The binder covers a patch of the Aspergillus stress-response A/B barrel domain-containing protein where helices lie beside a loop. The surface mixes charged and polar side chains with small and medium-sized hydrophobic ones.

Target sequence: MPPITRVVQIQFKDGVDADTRRTTLEKVRAMKVNCLSRETGQPYIQSIKVGKDVSPEPLNNGFTHQFILEFNSEADRDYYSSRDPAHQAVIAGLGPVLEKIQILDIIDGEI

The starting design is a 66-residue minibinder: SKILRKFFDAAEDNLDVIGNPSFLSKESLEYFEFMKKLQKEIGDNESNPLYFSVEFLVESMEKVLQ

Structure prediction before any mutation:
Amino acid sequence: MPPITRVVQIQFKDGVDADTRRTTLEKVRAMKVNCLSRETGQPYIQSIKVGKDVSPEPLNNGFTHQFILEFNSEADRDYYSSRDPAHQAVIAGLGPVLEKIQILDIIDGEI
Amino acid sequence: SKILRKFFDAAEDNLDVIGNPSFLSKESLEYFEFMKKLQKEIGDNESNPLYFSVEFLVESMEKVLQ
């Protein structure tokens, strides 16, 4: 099964202060160690990158931050999306602070 | 291991609990107390594969309950 790259783009609500934005993003980054495989008991996400948009073009559609996750397989991505309790805890915290969110998954080279 | 199986089985049975803004059902409180009990069993043993994940879940659920 090929690797999957997940891209998540977010916009924080205007009223969310800097400390809350930082804490939220730190919880996303922490999923690298907190999301565990049911089969192995070990971390299964290969990479998480988290950052503020630094693109120079005026083409970000209001999104302010992005997470990029690498999974070894569709099965790992599916577990992450639907069943991983650490990921679900992060999702529960996002609702109050996000204006919008966009998710796209790719398999590199599949057009 | 037995503690890993307990963790994953409980998590599977209670995923909707963490996402629920009203965390007052008997089932929600039982899941939270179970995770706190696992945290005690792990103690300060950071080499336990559950150490960071259980700490994260307990902290996250505490914030939802406030």
């Amino acid at each position: 099964m090929p690797p999957i790259t997940r891209v998540v783009q977010i916009q924080f609500k205007d009223g969310v202060d800097a400390d809350t934005r930082r804490t939220t993003l730190e919880k996303v980054r922490a999923m690298k160690v907190n999301c565990l495989s049911r089969e192995t008991g070990q971390p299964y996400i290969q990479s998480i990158k988290v950052g503020k948009d630094v693109s120079p073009e005026p083409l970000n559609n209001g999104f302010t931050h992005q997470f990029i996750l690498e999974f070894n397989s569709e099965a790992d991505r599916d577990y992450y999306s639907s069943r991983d309790p650490a990921h679900q805890a992060v999702i529960a915290g996002l609702g109050p602070v996000l204006e919008k969110i966009q998710i796209l998954d790719i398999i590199d080279g599949e057009i | 291991s037995k503690i890993l199986r307990k963790f994953f089985d409980a998590a599977e049975d209670n995923l909707d609990v963490i996402g629920n803004p009203s965390f007052l059902s008997k089932e929600s409180l039982e899941y939270f107390e179970f995770m706190k009990k696992l945290q005690k069993e792990i103690g300060d043993n950071e080499s336990n594969p559950l150490y960071f994940s259980v700490e994260f879940l307990v902290e996250s659920m505490e914030k939802v309950l406030q």

All structures and changes in binding described here come from calculation, with no measurement behind them. Each variant is made from the best design so far, the incumbent, and compared with it. Mutations always refer to the binder.

## Variant 1: F8E, L50W

F8E puts an acid in place of an aromatic ring in helix 1, and L50W enlarges a leucine in helix 3. The starting design has no reliable placement on the target, so neither old residue has known contacts. The variant is a poorer predicted binder. It also lacks a dependable pose, leaving the decline unexplained.

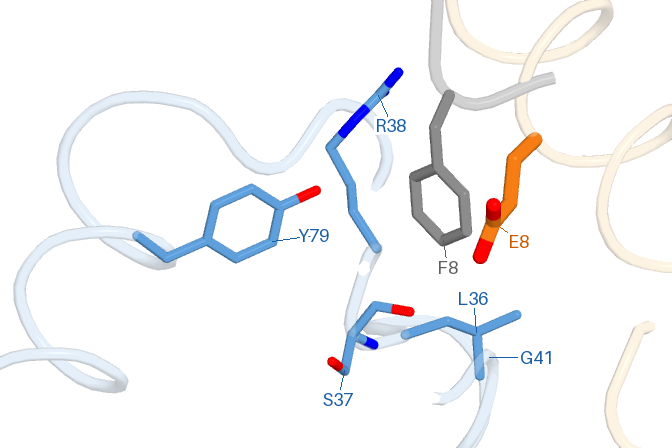
F8E near target Leu36, Ser37, Arg38 and Tyr79, with the old side chain gray, the new one orange and target residues blue. Here and below, any dashes link polar atoms that lie close in one sampled model; the text follows the consensus of the predictions, so the two can differ.

## Variant 2: F8D, G19L, F56Y

Again from the start, F8D introduces a short acid, G19L adds a hydrophobic side chain to helix 1, and F56Y adds a hydroxyl in helix 3. Together they are predicted to diminish binding. With placement uncertain before and after, no contact accounts for this.

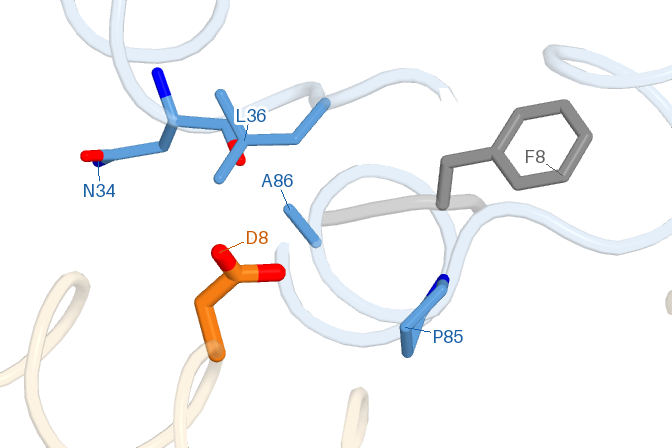
F8D with target Asn34, Leu36, Pro85 and Ala86, the old binder overlaid on the new pose.

## Variant 3: E12L, P49I, F52L

E12L removes a charge from helix 1, P49I replaces a rigid loop proline, and F52L trades an aromatic for an aliphatic side chain in helix 3. None of the old residues has an established partner. The result is a poorer predicted binder, still without a settled position that might show why.

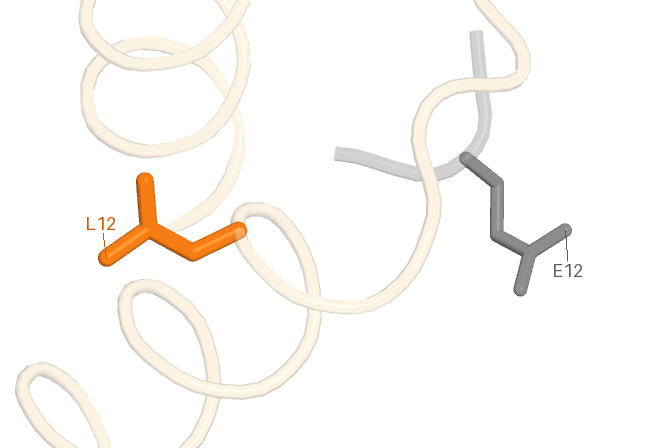
E12L, with the old binder overlaid on the new pose and no target residue close enough to draw.

## Variant 4: L15M, F52Y, S53D

L15M makes a helix 1 side chain more flexible, while F52Y and S53D add a hydroxyl and a negative charge to helix 3. Their original contacts are likewise unknown. This combination is expected to diminish binding. No trustworthy interface emerges, and the starting design remains the incumbent.

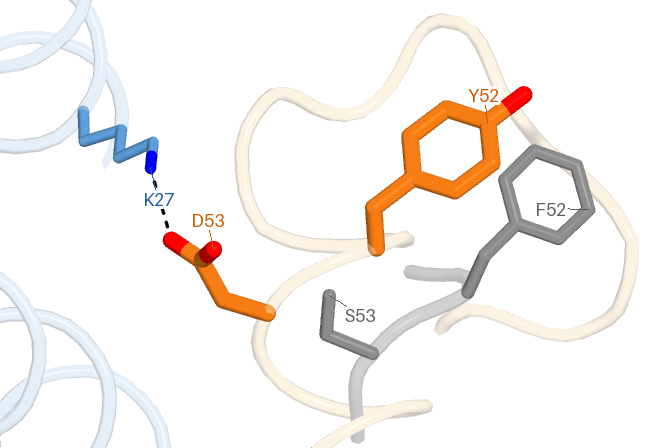
S53D and F52Y with target Lys27, the old binder overlaid on the new pose.

## Variant 5: S53T

S53T adds just a methyl group to a helix 3 serine with no assignable contacts. The variant is a far better predicted binder and becomes the incumbent.

A well-defined pose appears, with binder Thr53 resting against target Asn34 and Leu36 and hydrogen bonding to the Asn34 backbone. Threonine keeps the hydroxyl while offering more nonpolar surface, which may help this particular sequence settle into place.

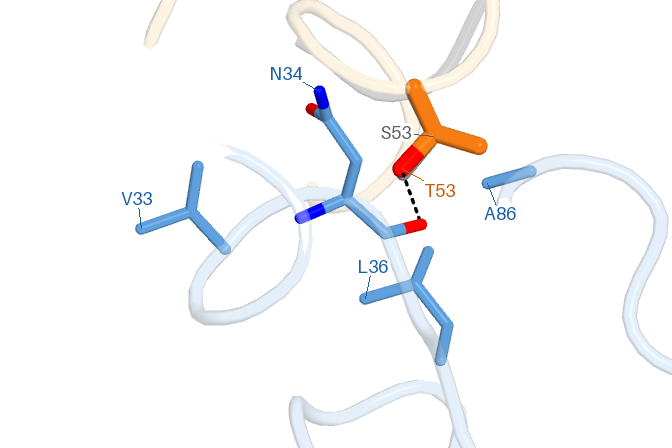
S53T beside target Val33, Asn34, Leu36 and Ala86.

## Variant 6: F8Y

Binder Phe8 now lies against target Leu36, Ser37, Arg38 and Gly41, and there is a backbone hydrogen bond to Arg38. F8Y adds a hydroxyl to the tip of its ring. This is predicted to diminish binding sharply. The pose becomes unreliable, suggesting that the site lacks either room or a polar partner for the hydroxyl.

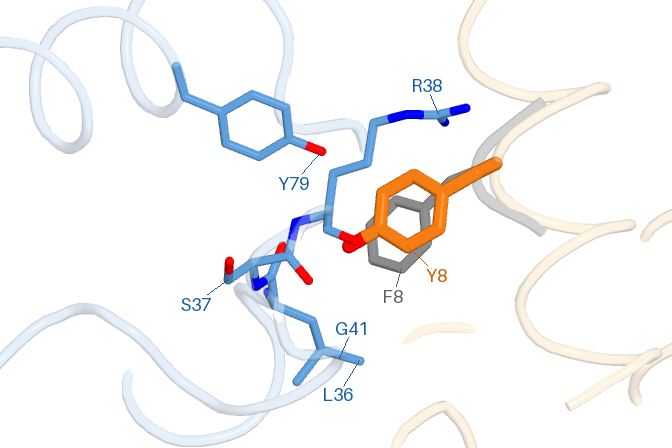
F8Y with target Leu36, Ser37, Arg38, Gly41 and Tyr79, the variant overlaid on the incumbent's pose.

## Variant 7: F8M

F8M replaces the same ring, which covers the target loop from Leu36 to Gly41, with a flexible hydrophobic chain. This makes a much poorer predicted binder, with no dependable placement. Hydrophobicity alone seems insufficient: the loop probably needs the broad, rigid face of phenylalanine.

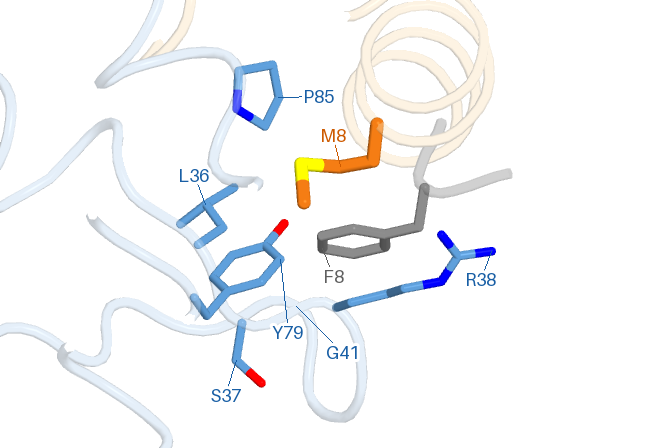
F8M among target Leu36, Ser37, Arg38, Gly41, Tyr79 and Pro85.

## Variant 8: E12D, G19R

Both mutations are in helix 1. E12D shortens a glutamate that forms a salt bridge with target Arg83, and G19R puts a long cationic side chain where glycine only grazes target Gln88. The pair is predicted to boost binding greatly, and both are carried forward with Thr53.

Binder Asp12 forms salt bridges with target Arg38 and Arg83, plus a backbone hydrogen bond with Arg83. Binder Arg19 hydrogen bonds to target Gln88 and the Ser82 backbone, although it sits near the like charge of Arg83.

The pose also shifts. Binder Asp16 pairs with target Arg83, binder Leu15 moves from Arg83 to Pro85 and Gln88, binder Ile18 leaves Gln88, and Thr53 gives up its hydrogen bond to target Asn34. The richer polar network plausibly explains the gain, but neither mutation can be credited alone.

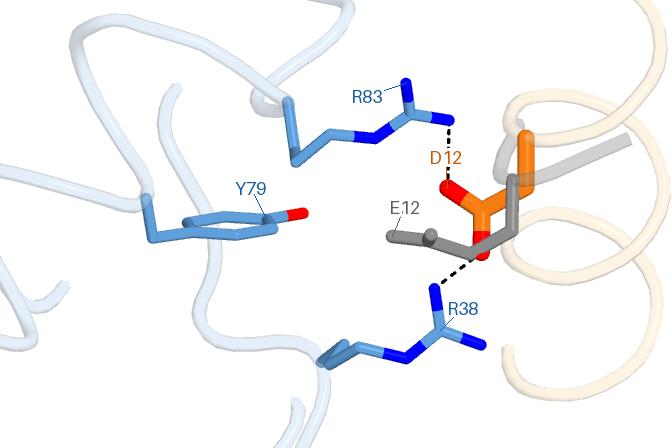
E12D with target Arg38, Tyr79 and Arg83.

## Variant 9: F8R, L15F

F8R puts a positive charge in place of the ring covering target Leu36, Ser37 and Arg38. L15F enlarges the leucine lying on target Pro85 and Gln88. The outcome is a far poorer predicted binder whose position is uncertain. Losing Phe8 could be enough, and repulsion from target Arg38 may contribute, so this says little about L15F.

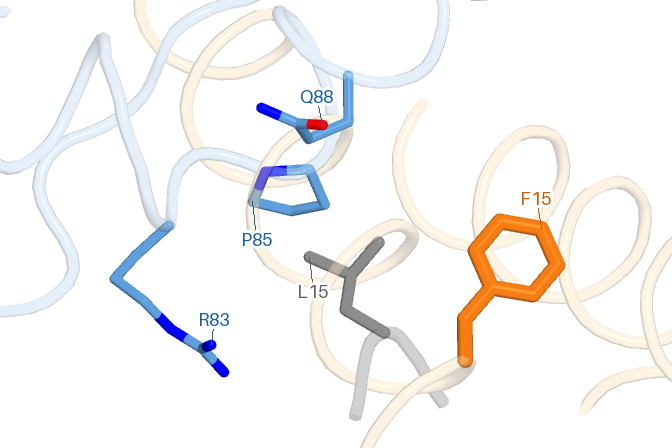
L15F with target Arg83, Pro85 and Gln88, the variant overlaid on the incumbent's pose.

## Variant 10: F8N, P49N, F56M

F8N swaps the ring on the target loop for a small amide. P49N replaces a proline touching target Asn34, and F56M replaces a ring seated on target Gln88, Ala89 and Ala92. These mutations are expected to diminish binding severely. No reliable pose survives, perhaps because rigid packing surfaces disappear from several places at once.

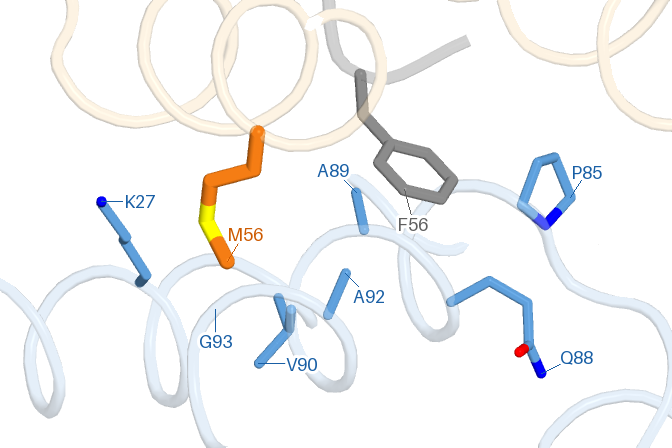
F56M with nearby target residues, including Lys27, Pro85, Gln88, Ala89 and Ala92.

## Variant 11: T53F, F56S

Since the pose shifted, binder Thr53 has rested on target Pro85 and Ala86. T53F makes it bulky, while F56S removes the ring over target Gln88, Ala89 and Ala92. The variant is a much poorer predicted binder and has no clear placement. Crowding at position 53, lost packing at 56, or both could be responsible.

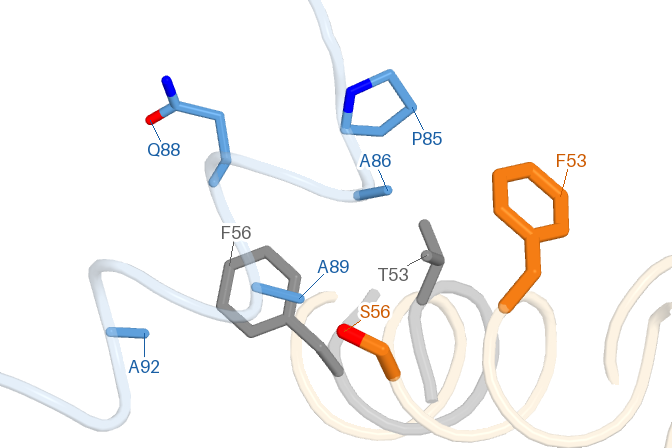
T53F and F56S with target Pro85, Ala86, Gln88, Ala89 and Ala92, the variant overlaid on the incumbent's pose.

## Variant 12: F8L, D12M, F56Y

F8L shrinks the side chain on the target loop, D12M removes the acid linking target Arg38 and Arg83, and F56Y adds a hydroxyl to the ring over target Ala89. The set is predicted to diminish binding greatly.

This time a pose remains. Binder Leu8 only brushes the loop, Met12 lies against target Tyr79 and Arg83 without salt bridges, and Tyr56 keeps the old ring's partners. Binder Leu4 gains contact with target Leu36, but binder Phe7 leaves Pro85 and Pro49 leaves Asn34. The contacts point more to positions 8 and 12 than to 56, though none is isolated.

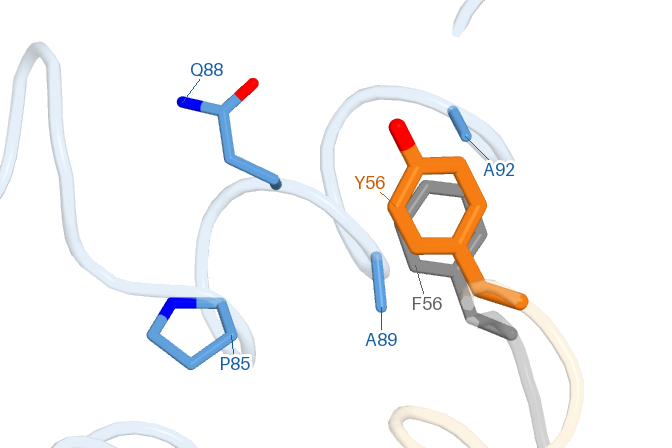
F56Y beside target Pro85, Gln88, Ala89 and Ala92.

## Variant 13: D12Y, F52W, F56S

D12Y replaces the partner of target Arg38 and Arg83 with a neutral ring. F52W enlarges a side chain touching target Lys27, and F56S takes away the ring on target Gln88, Ala89 and Ala92. A far poorer predicted binder results, lacking a dependable pose. Lost charge pairing and lost packing are both plausible causes, and they obscure any effect of Trp52.

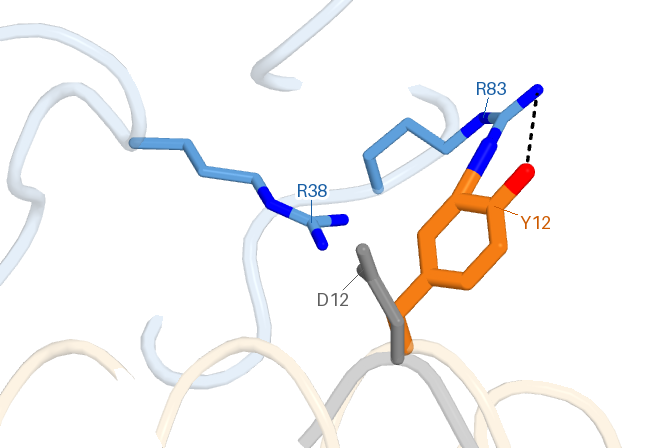
D12Y with target Arg38 and Arg83.

## Variant 14: D9P, F52L

Binder Asp9 forms a salt bridge with target Arg38, and binder Phe52 leans on target Lys27. D9P with F52L is predicted to diminish binding steeply. The placement becomes uncertain. Proline removes the charge and probably distorts helix 1 right beside Phe8, although the smaller residue at 52 may also matter.

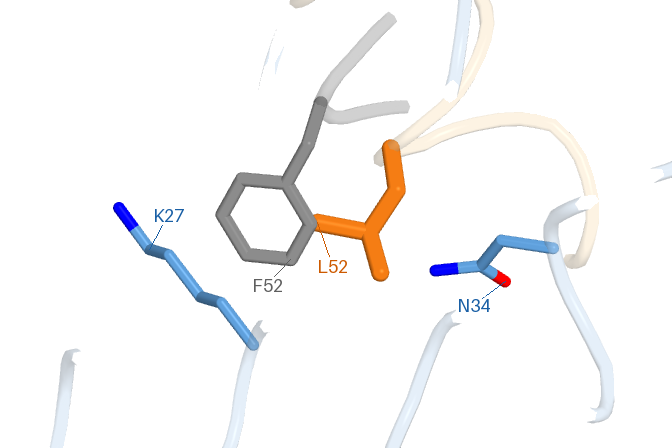
F52L with target Lys27 and Asn34, the variant overlaid on the incumbent's pose.

## Variant 15: Y51F

Y51F removes the hydroxyl from a helix 3 tyrosine that makes no consistent contact with the target. Predicted binding is essentially unchanged, and the incumbent stays. Binder Phe51 has no lasting contact either, so the hydroxyl probably contributes little to the interface.

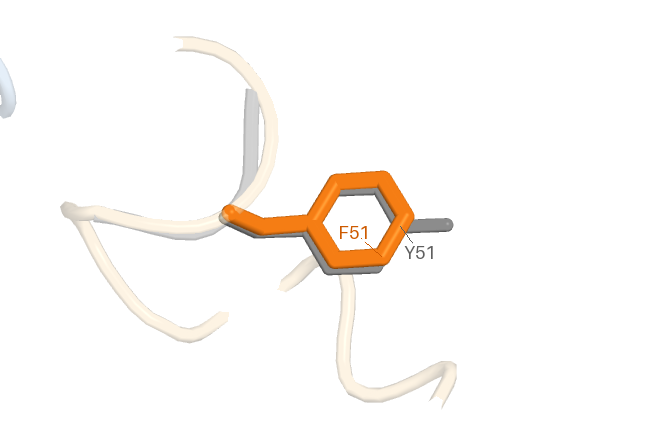
Y51F, with no target residue close enough to draw.

## Variant 16: D12T

D12T alone replaces the aspartate paired with target Arg38 and Arg83 by a neutral, polar residue of similar size. The variant is a much poorer predicted binder. Its pose is no longer reliable, which suggests that a hydroxyl cannot stand in for a carboxylate between these arginines. Threonine's weaker preference for helices may add to the cost.

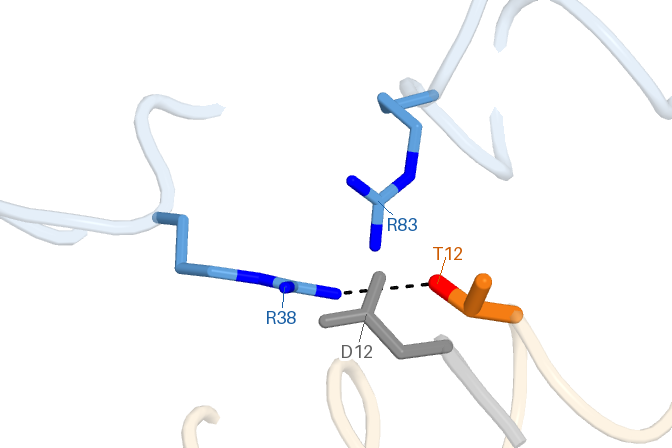
D12T with target Arg38 and Arg83.

## Variant 17: F23K, T53S, E55Q

F23K in a loop and E55Q in helix 3 change residues with no persistent target contact. T53S restores the original serine where threonine rests on target Pro85 and Ala86. Together they are predicted to boost binding, and the variant becomes the incumbent.

Binder Ser53 still touches Pro85 and now hydrogen bonds to the Ala86 backbone, while Lys23 and Gln55 make no regular contact. Binder Arg5 gains a hydrogen bond to the backbone of target Arg38, close to that residue's positive charge, and binder Leu15 shifts from Pro85 to Arg83. The new hydrogen bonds may explain the gain, but the mutations' shares cannot be separated. The methyl that helped the starting sequence appears dispensable in this setting.

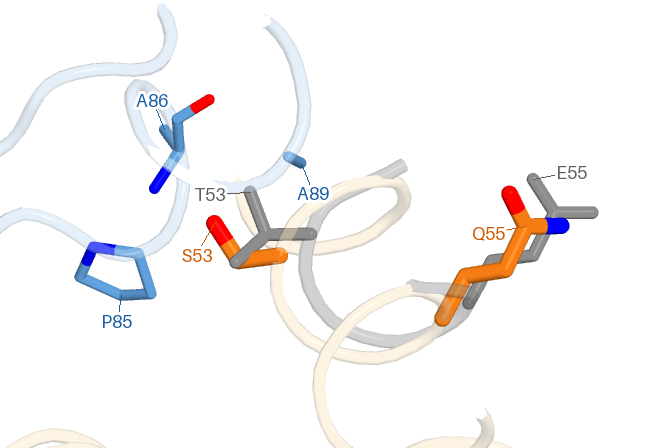
T53S and E55Q with target Pro85, Ala86 and Ala89.

## Variant 18: R5D

R5D reverses the charge of the helix 1 residue that hydrogen bonds to the backbone of target Arg38 while lying near its like charge. Predicted binding stays about level, so the incumbent keeps Arg5. Binder Asp5 makes no sustained contact. Losing the hydrogen bond may offset relief from repulsion, or neither may matter much.

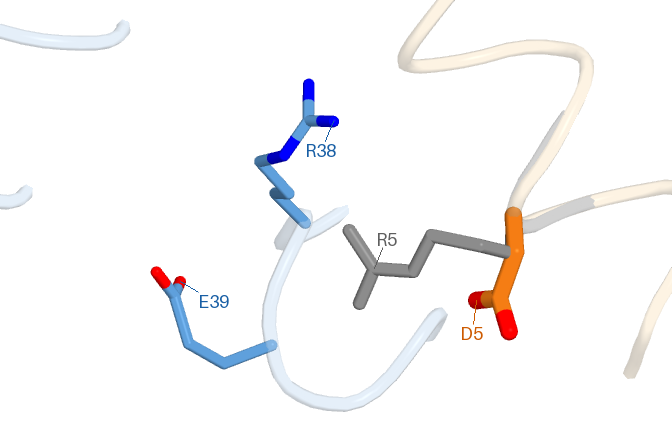
R5D with target Arg38 and Glu39.

## The overall best design

Variant 17 is the best design, a far better predicted binder than the start, with a confidently modelled interface. It carries E12D, G19R, F23K and E55Q, and position 53 is back to serine.

Final sequence: SKILRKFFDAADDNLDVIRNPSKLSKESLEYFEFMKKLQKEIGDNESNPLYFSVQFLVESMEKVLQ

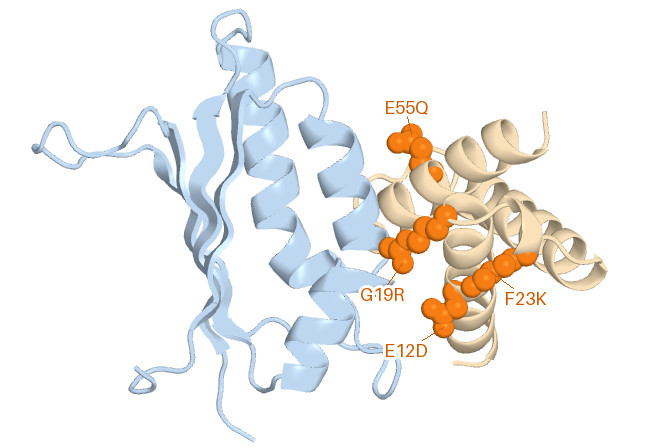
The final complex, with the target pale blue, the binder pale orange and side chains that differ from the start as orange spheres.

## What this target wants

The predictions favor phenylalanine at binder position 8, against target Leu36, Ser37 and Arg38, and an acid at 12, with aspartate reaching both Arg38 and Arg83. Single mutations support these preferences most directly. Binder Asp9 and Asp16 extend the charge pairing, and Arg19 supplies hydrogen bonds to target Ser82 and Gln88, though its own contribution is untested.

Around target Pro85, the models favor nonpolar packing from binder Phe7, Ala11 and Leu57, with a small hydroxyl-bearing residue at 53. Binder Leu15 lies on target Arg83 and Gln88, and Phe56 covers Gln88, Ala89 and Ala92. At the edges, binder Leu4, Pro49 and Phe52 meet target Gly41, Asn34 and Lys27, respectively. Positions 5 and 51 tolerate the substitutions tried.

The predictions argue most strongly against replacing Phe8, even with tyrosine or methionine, and against neutralizing position 12. Proline within helix 1, bulk at 53 and a small residue at 56 also look unfavorable, but that evidence comes only from combined mutations.